Student: What surface does this antibody Fv cover on its target, UniProt Q58102?

Target: LMDVHVLFSGGKDSSLSAVILKKLGYNPHLITINFGVIPSYKLAEETAKILGFKHKVITLDRKIVEKAADMIIEHKYPGPAIQYVHKTVLEILADEYSILADGTRRDDRVPKLSYSEIQSLEMRKNIQYITPLMGFGYKTLRHLASEFFILEEIKSGTKLSSDYEAEIRHILKERGESPEKYFPEHKQTRVVGLKKEI

Starting Fv: VH: EVQLVESGGGLVKPGGSLRLSCAASGFTFSDYYMSWVRQTPEKRLEWVAYISTTGSTIYFPDSVQGRFTISRDNAKNSLYLQMNSLRAEDTAVYYCAREPWYDSEYFDYWGQGTTVTVSS VL: DIVMTQTPLSLSVTPGQPASISCKSSQSLLHYQGKTYLNWYLQKPGQSPQLLIYEVSNRFSGVPDRFSGSGSGTDFTLKISRVEAEDVGVYYCMQSIQMPYTFGGGTKVEIK

In silico complex, binder last:
Amino acid sequence: LMDVHVLFSGGKDSSLSAVILKKLGYNPHLITINFGVIPSYKLAEETAKILGFKHKVITLDRKIVEKAADMIIEHKYPGPAIQYVHKTVLEILADEYSILADGTRRDDRVPKLSYSEIQSLEMRKNIQYITPLMGFGYKTLRHLASEFFILEEIKSGTKLSSDYEAEIRHILKERGESPEKYFPEHKQTRVVGLKKEI
Amino acid sequence: EVQLVESGGGLVKPGGSLRLSCAASGFTFSDYYMSWVRQTPEKRLEWVAYISTTGSTIYFPDSVQGRFTISRDNAKNSLYLQMNSLRAEDTAVYYCAREPWYDSEYFDYWGQGTTVTVSS
Amino acid sequence: DIVMTQTPLSLSVTPGQPASISCKSSQSLLHYQGKTYLNWYLQKPGQSPQLLIYEVSNRFSGVPDRFSGSGSGTDFTLKISRVEAEDVGVYYCMQSIQMPYTFGGGTKVEIK
Repeated sequence: LMDVHVLFSGGKDSSLSAVILKKLGYNPHLITINFGVIPSYKLAEETAKILGFKHKVITLDRKIVEKAADMIIEHKYPGPAIQYVHKTVLEILADEYSILADGTRRDDRVPKLSYSEIQSLEMRKNIQYITPLMGFGYKTLRHLASEFFILEEIKSGTKLSSDYEAEIRHILKERGESPEKYFPEHKQTRVVGLKKEI
Repeated sequence: EVQLVESGGGLVKPGGSLRLSCAASGFTFSDYYMSWVRQTPEKRLEWVAYISTTGSTIYFPDSVQGRFTISRDNAKNSLYLQMNSLRAEDTAVYYCAREPWYDSEYFDYWGQGTTVTVSS
Repeated sequence: DIVMTQTPLSLSVTPGQPASISCKSSQSLLHYQGKTYLNWYLQKPGQSPQLLIYEVSNRFSGVPDRFSGSGSGTDFTLKISRVEAEDVGVYYCMQSIQMPYTFGGGTKVEIK
């Protein structure tokens, strides 16, 4: 039974990735990243408890999201900054864990590693990086999520979001920027219950 | 077949109250986010209320915040809009609208609408 | 709030001819995760609105292929390749990238 460390936000995609890996015979360990800006990990902790997987919060250097904020202000668009944070998180975790996973989907744009970036990460760090949702289309993901989860919508950018955005929005506010200029107040989904046993 | 049927519209004086209902059938109501959208006499569309599947998350635009309340009863497949302190600008056809629950941000089915007229 | 501006306000089209409707948003509708949250609705005379196109270019179930959507960022277009009598009505764009959801002012399409 191989351990896999899953980057976990408490949302539908990272939750479904963990469930799939469990069904494939892995032992999932959920990791939520925090940067010490605000306690954005609390809903992810609740979801991990609902799912019944081991979970930990890892606090990384605040400077990572400070640089992300710099990038957003310079580029006027958050995509490159979110990609930078995700890649940096994966690089750091690859020093500690040999099998990493996340909830990246086929139709995602950011954060998402290209094929060559995945090869580079795996070869340089001697790890496996698994994206269980990449092989499924939207209809299949919707069906699978409906089999396992009770979903609730939250507004993106609330203190309760665990997907990097909440802490970056907070830093932008500290700097006198309006986070809504860069990060729309969009709905996000999280898992709040199970419909059936995992 | 998906059906959404609004009721409860009528004529009411400014400052009055009205409660709209939307009866849903043909789908698992508790799996869907629901909204109320109104259409003014000038034919402009305005979203006016949103409620999540469990009712734990609710949103309103500033134009109705504090005056309108949205609720749902998943056991009865019913959506409600309580409108208080009504104003002339609230005159509209009110639709309930269904939002697909997974990774979708659009209204795929709308009811027939119920007319609310606020005038003295 | 995101302002949605539609042009033209009305359009008279000879049957069988193409029609094009523009929708512009006051800020980008592209979410950094990759989706663009622009939708199109048609309200036929005497009916409630119905979904035509979601996420810029995806036709909803049952929508004829003469309807197509395109665009990115802040500029979007709905095209009808050959207007038919059943296409008469008011077309609305809507953004759903953030609350409050907002609609364009509508474009009335008529047959001349």

Tutor: The modelled site spans helices, strands and loops rich in charged side chains. All structures, and all verdicts on binding, are computed rather than measured. Numbering runs sequentially along each chain. Binder residues are marked heavy or light; the rest are the target's.

Student: What does heavy p.Ser52Gln/heavy p.Tyr102Trp/light p.Ile97Ser do?

Tutor: The starting Fv has no reliable placement, so its contacts are unknown. Predicted binding is unchanged and equally poor. The mutant cannot be placed either, and the start remains the working design.

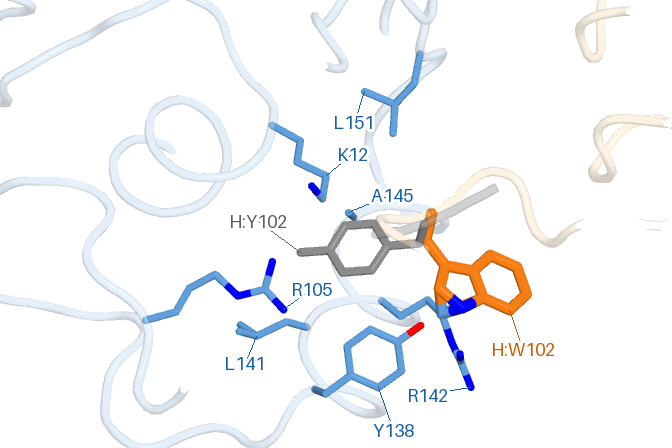
Heavy p.Tyr102Trp, with the old side chain gray, the new orange, and target residues including Lys12, Arg105 and Tyr138 blue. Dashes in these pictures mark polar contacts in a single prediction; the description keeps to bonds found in a majority of the models.

Student: And heavy p.Thr54Ser/heavy p.Ser104Glu/light p.Met99Leu?

Tutor: Again, the old contacts are unknown. This mutant is predicted to bind better and becomes the working design. Heavy Ser54 hydrogen-bonds to Glu152, and light Leu99 rests against Lys155 and Lys187. Heavy Glu104 hydrogen-bonds to Tyr138 and forms a salt bridge with Arg142. That charge pairing may anchor the loop, though no mutation is isolated.

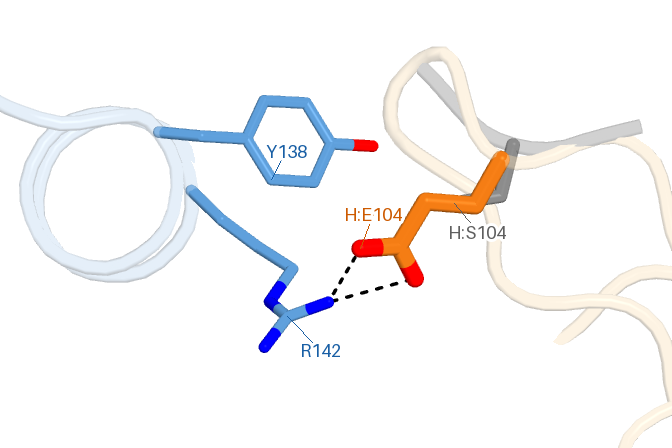
Heavy p.Ser104Glu beside target Tyr138 and Arg142.

Student: What about heavy p.Glu104Ser/light p.Ser96Gly/light p.Gln98His?

Tutor: Heavy Glu104 holds Tyr138 and Arg142, light Ser96 grazes His186, and light Gln98 lies against Glu185. Predicted binding is reduced, so the working design stays. The mutant has no dependable pose, perhaps because serine lacks glutamate's reach and charge.

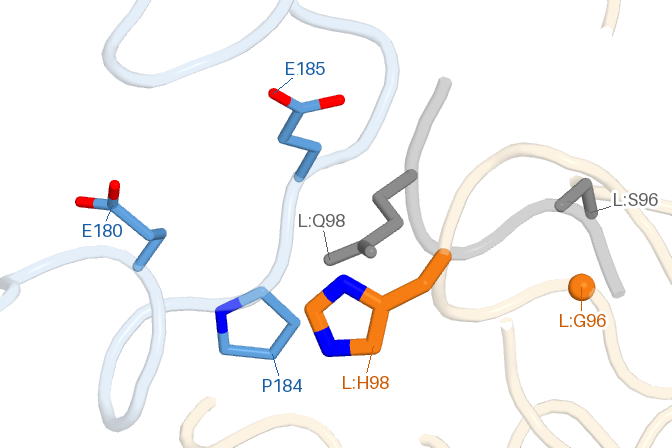
Light p.Gln98His/light p.Ser96Gly near target Glu180, Pro184 and Glu185.

Student: How does heavy p.Asp31Glu/heavy p.Ser52Thr/heavy p.Glu104Ser fare?

Tutor: Heavy Asp31 pairs with Lys195, heavy Ser52 hydrogen-bonds to Glu152, and heavy Glu104 engages Tyr138 and Arg142. The combination is predicted to impair binding and is dropped. Placement is again uncertain. Both mutants that remove heavy Glu104 suffer, which suggests it matters, although each carries other mutations.

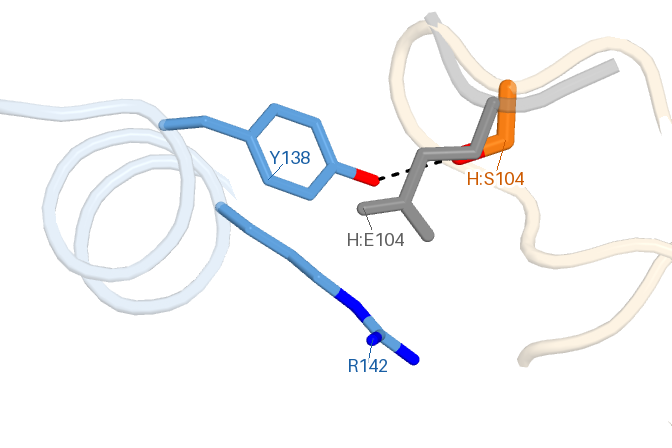
Heavy p.Glu104Ser beside target Tyr138 and Arg142.

Student: And heavy p.Tyr50Asp/light p.Tyr101Asp?

Tutor: Heavy Tyr50 hydrogen-bonds to Glu153 and touches Lys187, to which light Tyr101 hydrogen-bonds. Predicted binding is essentially unchanged, and neither mutation is kept. Heavy Asp50 forms a salt bridge with Lys187, while light Asp101 makes no lasting contact, so gains and losses may cancel.

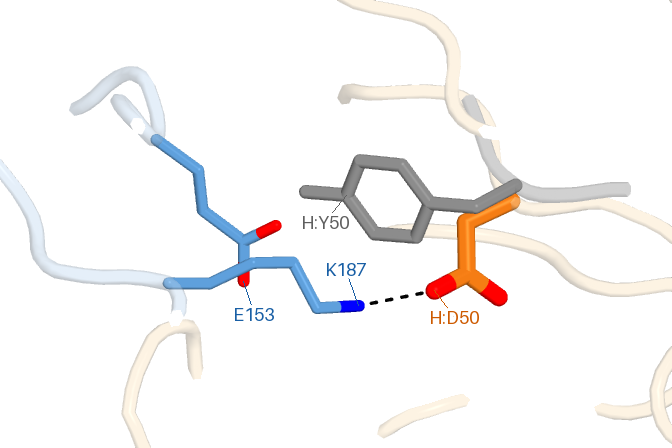
Heavy p.Tyr50Asp with target Glu153 and Lys187.

Student: What happens with heavy p.Asp103Tyr/light p.Lys35Tyr?

Tutor: Heavy Asp103 bridges to Lys12 and Arg105 but sits near the like-charged Asp13; light Lys35 similarly faces Arg105. Predicted binding is about the same, so the working design stands. Heavy Tyr103 hydrogen-bonds to Asp13 and lies against Leu141, Arg142 and Ala145, while light Tyr35 hydrogen-bonds to Arg105 and Asp108. New contacts and reduced repulsion may just repay the lost salt bridges.

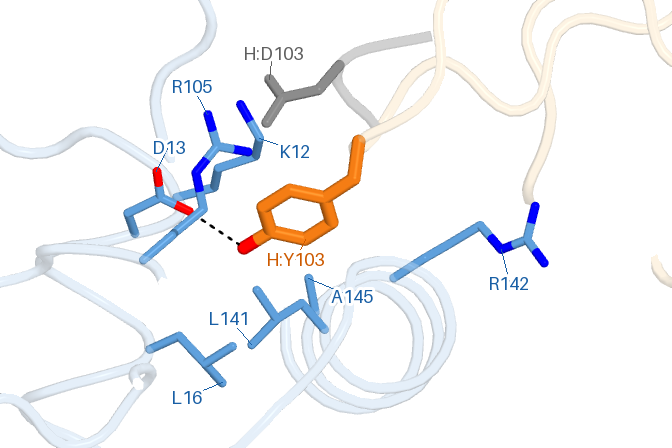
Heavy p.Asp103Tyr among target Lys12, Asp13, Arg105 and Arg142.

Student: And light p.Gln33Arg/light p.Lys35Arg?

Tutor: In CDR-L1, light Gln33 bonds backbone to backbone with Arg109, and light Lys35 neighbours Arg105. Predicted binding is improved, and both mutations carry forward. Light Arg33 adds a salt bridge to Asp108 and a backbone bond to Val110; light Arg35 remains near Arg105. Arginine's long, positive side chain plausibly suits this target loop's aspartates.

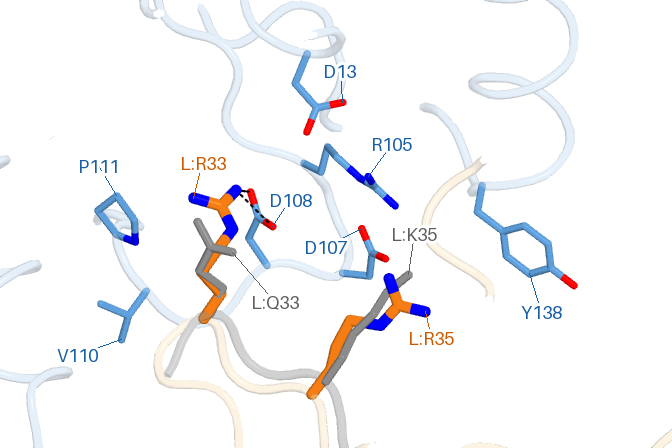
Light p.Gln33Arg/light p.Lys35Arg near target Arg105, Asp107 and Asp108.

Student: What of heavy p.Tyr50Trp/light p.Glu55Lys?

Tutor: Heavy Tyr50, in CDR-H2, hydrogen-bonds to Glu153; light Glu55 has no stable target partner. The pair is predicted to improve binding and joins the working design. Heavy Trp50 lies against Glu153 and Lys187, its larger ring perhaps covering their carbon chains better. Light Lys55 finds no partner either, so contacts cannot explain any contribution it makes.

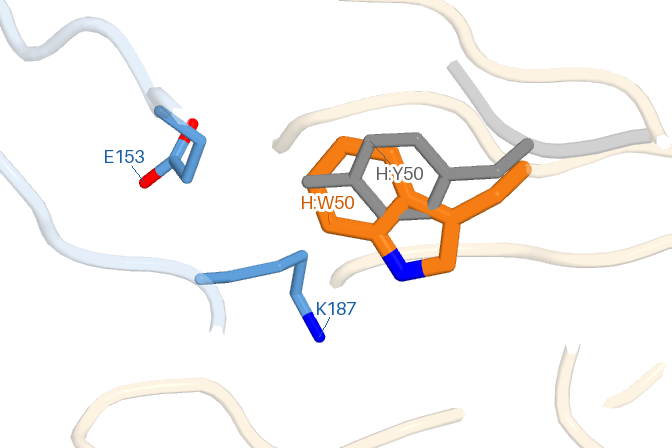
Heavy p.Tyr50Trp with target Glu153 and Lys187.

Student: And heavy p.Ser52Asn/heavy p.Tyr102Phe?

Tutor: Heavy Ser52 only brushes Glu153. Heavy Tyr102, in CDR-H3, nestles among Lys12, Arg105, Leu141 and Arg142, hydrogen-bonding to Asp13. The mutant is predicted to bind better and is adopted. Heavy Asn52 contacts and hydrogen-bonds to Glu153, while heavy Phe102 loses the Asp13 bond but also touches Tyr138. Asparagine's reach may help, and the ring seems to matter more than its hydroxyl.

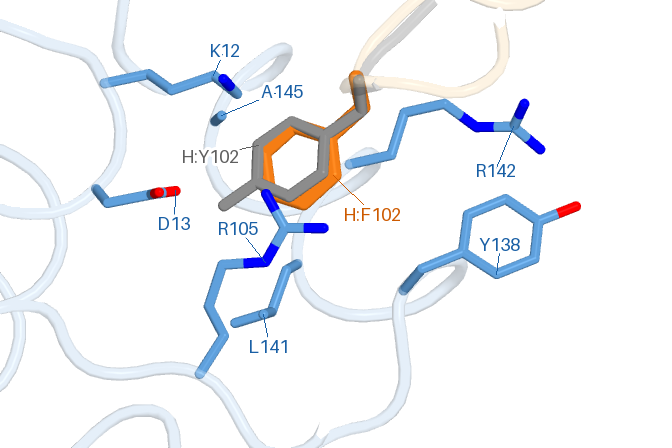
Heavy p.Tyr102Phe among target Lys12, Asp13, Tyr138 and Leu141.

Student: What does heavy p.Asn52Ser/heavy p.Phe102Tyr/light p.Arg33Gln give?

Tutor: The heavy residues make the contacts just described, and light Arg33 pairs with Asp13 and Asp108. Predicted binding is reduced, so the working design stays. Heavy Tyr102 regains its Asp13 bond, but its Tyr138 contact goes, as do heavy Asn52's hydrogen bond and light Arg33's salt bridges. Those losses probably outweigh the gain.

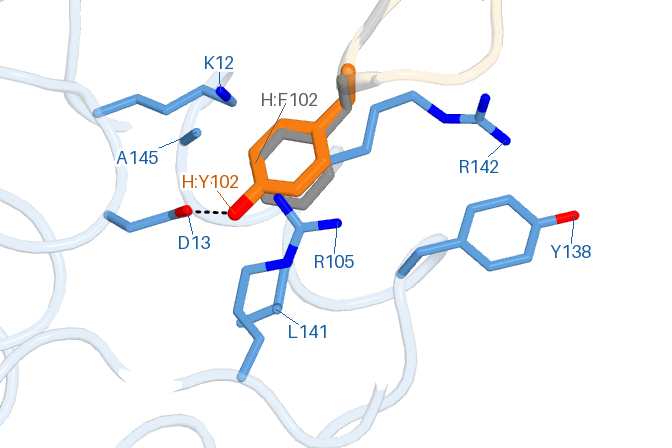
Heavy p.Phe102Tyr among target Lys12, Asp13, Tyr138 and Leu141.

Student: And heavy p.Asp103Glu/light p.Gln27Lys?

Tutor: Heavy Asp103 pairs with Lys12 and Arg105; light Gln27 hardly reaches Glu180. Predicted binding is much the same, and the mutant is set aside. Heavy Glu103 keeps both bridges and remains near Asp13, so the charge balance probably changes little. Light Lys27 bonds to the Glu180 backbone without evident benefit.

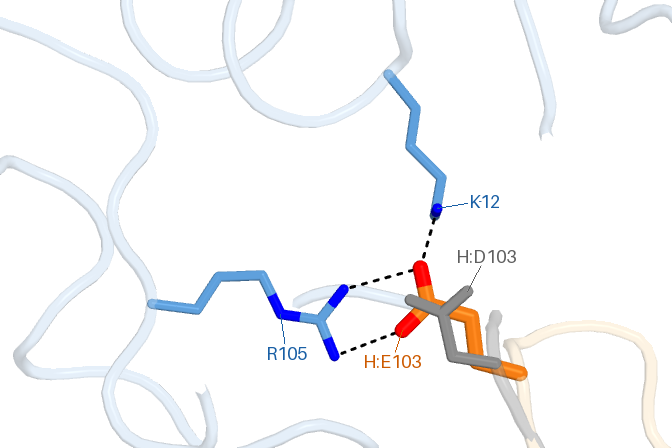
Heavy p.Asp103Glu beside target Lys12 and Arg105.

Student: How about heavy p.Ser54Arg/heavy p.Asp103Glu?

Tutor: Heavy Ser54 by now lacks a persistent contact, while heavy Asp103 holds Lys12 and Arg105. Predicted binding is slightly improved, and both mutations are kept. Heavy Arg54 reaches Ile150 and hydrogen-bonds to the Leu151 backbone; heavy Glu103 preserves the bridges. Since the previous mutant gains nothing with that glutamate, arginine's reach to the strand is the likelier cause.

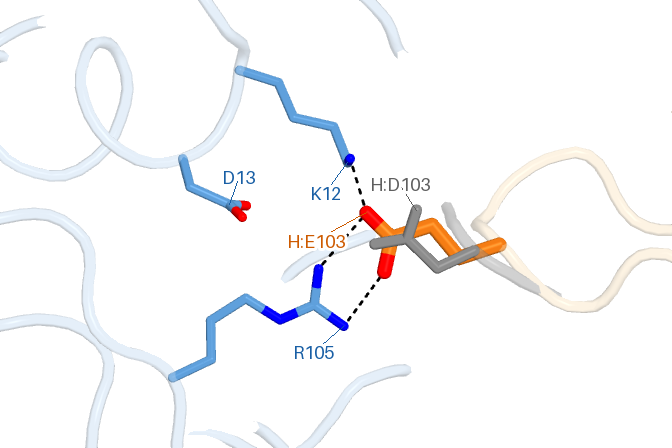
Heavy p.Asp103Glu with target Lys12, Asp13 and Arg105.

Student: And heavy p.Ser35Asn/light p.Arg33Gln?

Tutor: Heavy Ser35 has no regular target contact; light Arg33 bridges to Asp13 and Asp108. Predicted binding is roughly unchanged, and the working design stands. Heavy Asn35 adds no contact, while light Gln33 touches Asp108 and keeps the Arg109 backbone bond. These salt bridges therefore look dispensable, hinting that the accompanying mutations drive the earlier results involving light Arg33.

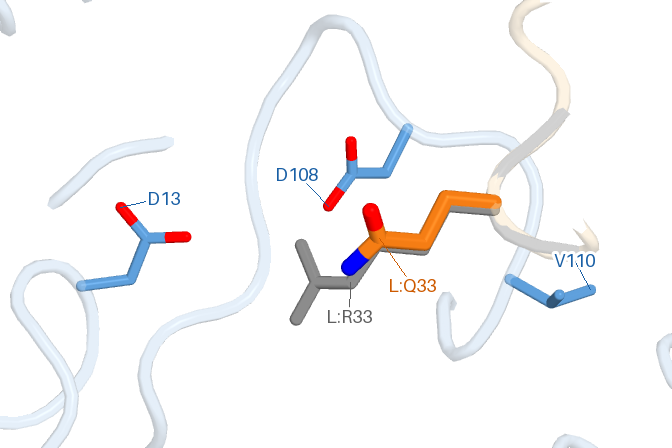
Light p.Arg33Gln near target Asp13, Asp108 and Val110.

Student: What about heavy p.Thr57Ile/heavy p.Tyr59Lys/heavy p.Pro100Trp?

Tutor: Heavy Thr57 skims Glu152 and Glu153, heavy Tyr59 bonds to the Glu153 backbone and leans on Lys155, and heavy Pro100 grazes Arg142. The mutant is predicted to bind far worse and is discarded. No trustworthy pose remains. Replacing rigid proline with bulky tryptophan might distort CDR-H3, or lysine might repel Lys155, but the causes cannot be separated.

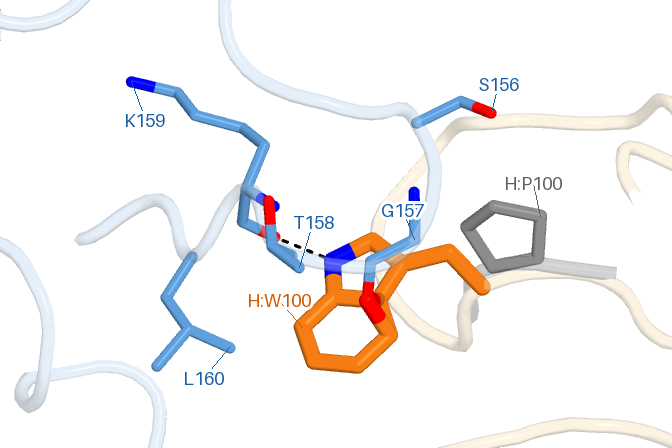
Heavy p.Pro100Trp, with the working design overlaid on the mutant's pose, near target Ser156 to Leu160.

Student: And light p.Arg35Ala/light p.Tyr101Asp?

Tutor: Light Arg35 now pairs with Asp107 and Asp108, and light Tyr101 hydrogen-bonds to Lys187. These mutations are predicted to impair binding and are not kept. Neither new residue holds the target, and heavy Glu99 loses its Lys187 salt bridge. Light Asp101 is tolerated in an earlier mutant, which points toward the lost arginine, although heavy Asp50 may compensate there.

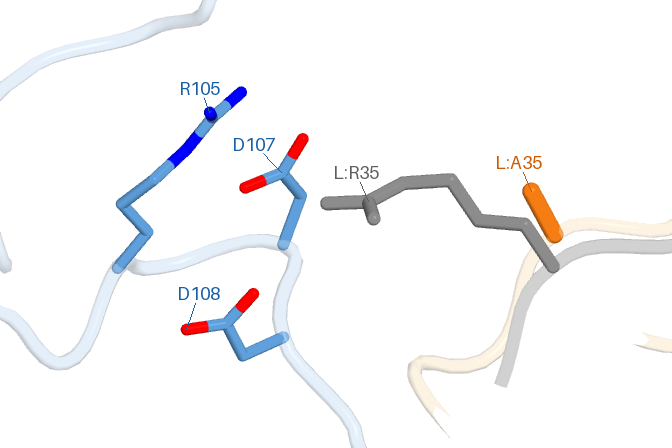
Light p.Arg35Ala near target Arg105, Asp107 and Asp108.

Student: Which design comes out best?

Tutor: The working design that gains heavy p.Ser54Arg/heavy p.Asp103Glu. It is predicted to bind far better than the start, with a confidently modelled interface.

Its sequence: VH: EVQLVESGGGLVKPGGSLRLSCAASGFTFSDYYMSWVRQTPEKRLEWVAWINTRGSTIYFPDSVQGRFTISRDNAKNSLYLQMNSLRAEDTAVYYCAREPWFEEEYFDYWGQGTTVTVSS VL: DIVMTQTPLSLSVTPGQPASISCKSSQSLLHYRGRTYLNWYLQKPGQSPQLLIYKVSNRFSGVPDRFSGSGSGTDFTLKISRVEAEDVGVYYCMQSIQLPYTFGGGTKVEIK

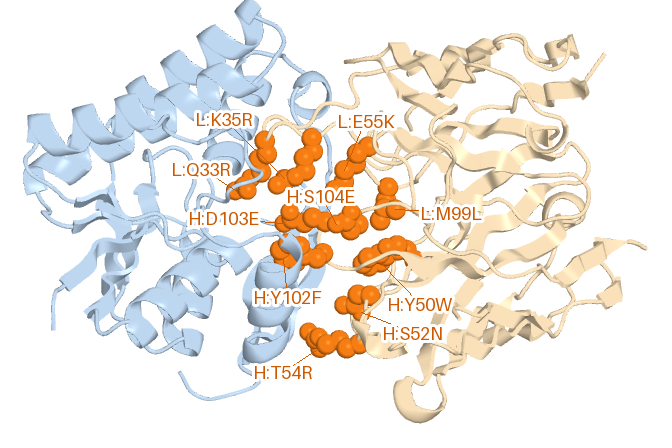
The final complex, target pale blue and binder pale orange, with side chains that differ from the start as orange spheres.

Student: So what does this target want?

Tutor: The predictions favor an acidic, aromatic CDR-H3: heavy Glu104 by Tyr138, heavy Phe102 and heavy Trp101 against the Arg142 helix, and heavy Glu99 and heavy Glu105 at Lys187. Heavy position 103 accepts either acid facing Lys12 and Arg105, and apparently tyrosine too. Along the strand from Ile150 to Lys155, they favor rings and hydrogen-bond donors: heavy Trp50, heavy Asn52, heavy Tyr59 and, modestly, heavy Arg54. Light Arg35 suits Asp107 and Asp108, while light position 33 takes arginine or glutamine.

Because the mutations come in groups, individual credit is inferred. Still, the predictions argue against serine at heavy 104, stripping light Arg35 and light Tyr101 together, and combining heavy Ile57, heavy Lys59 and heavy Trp100.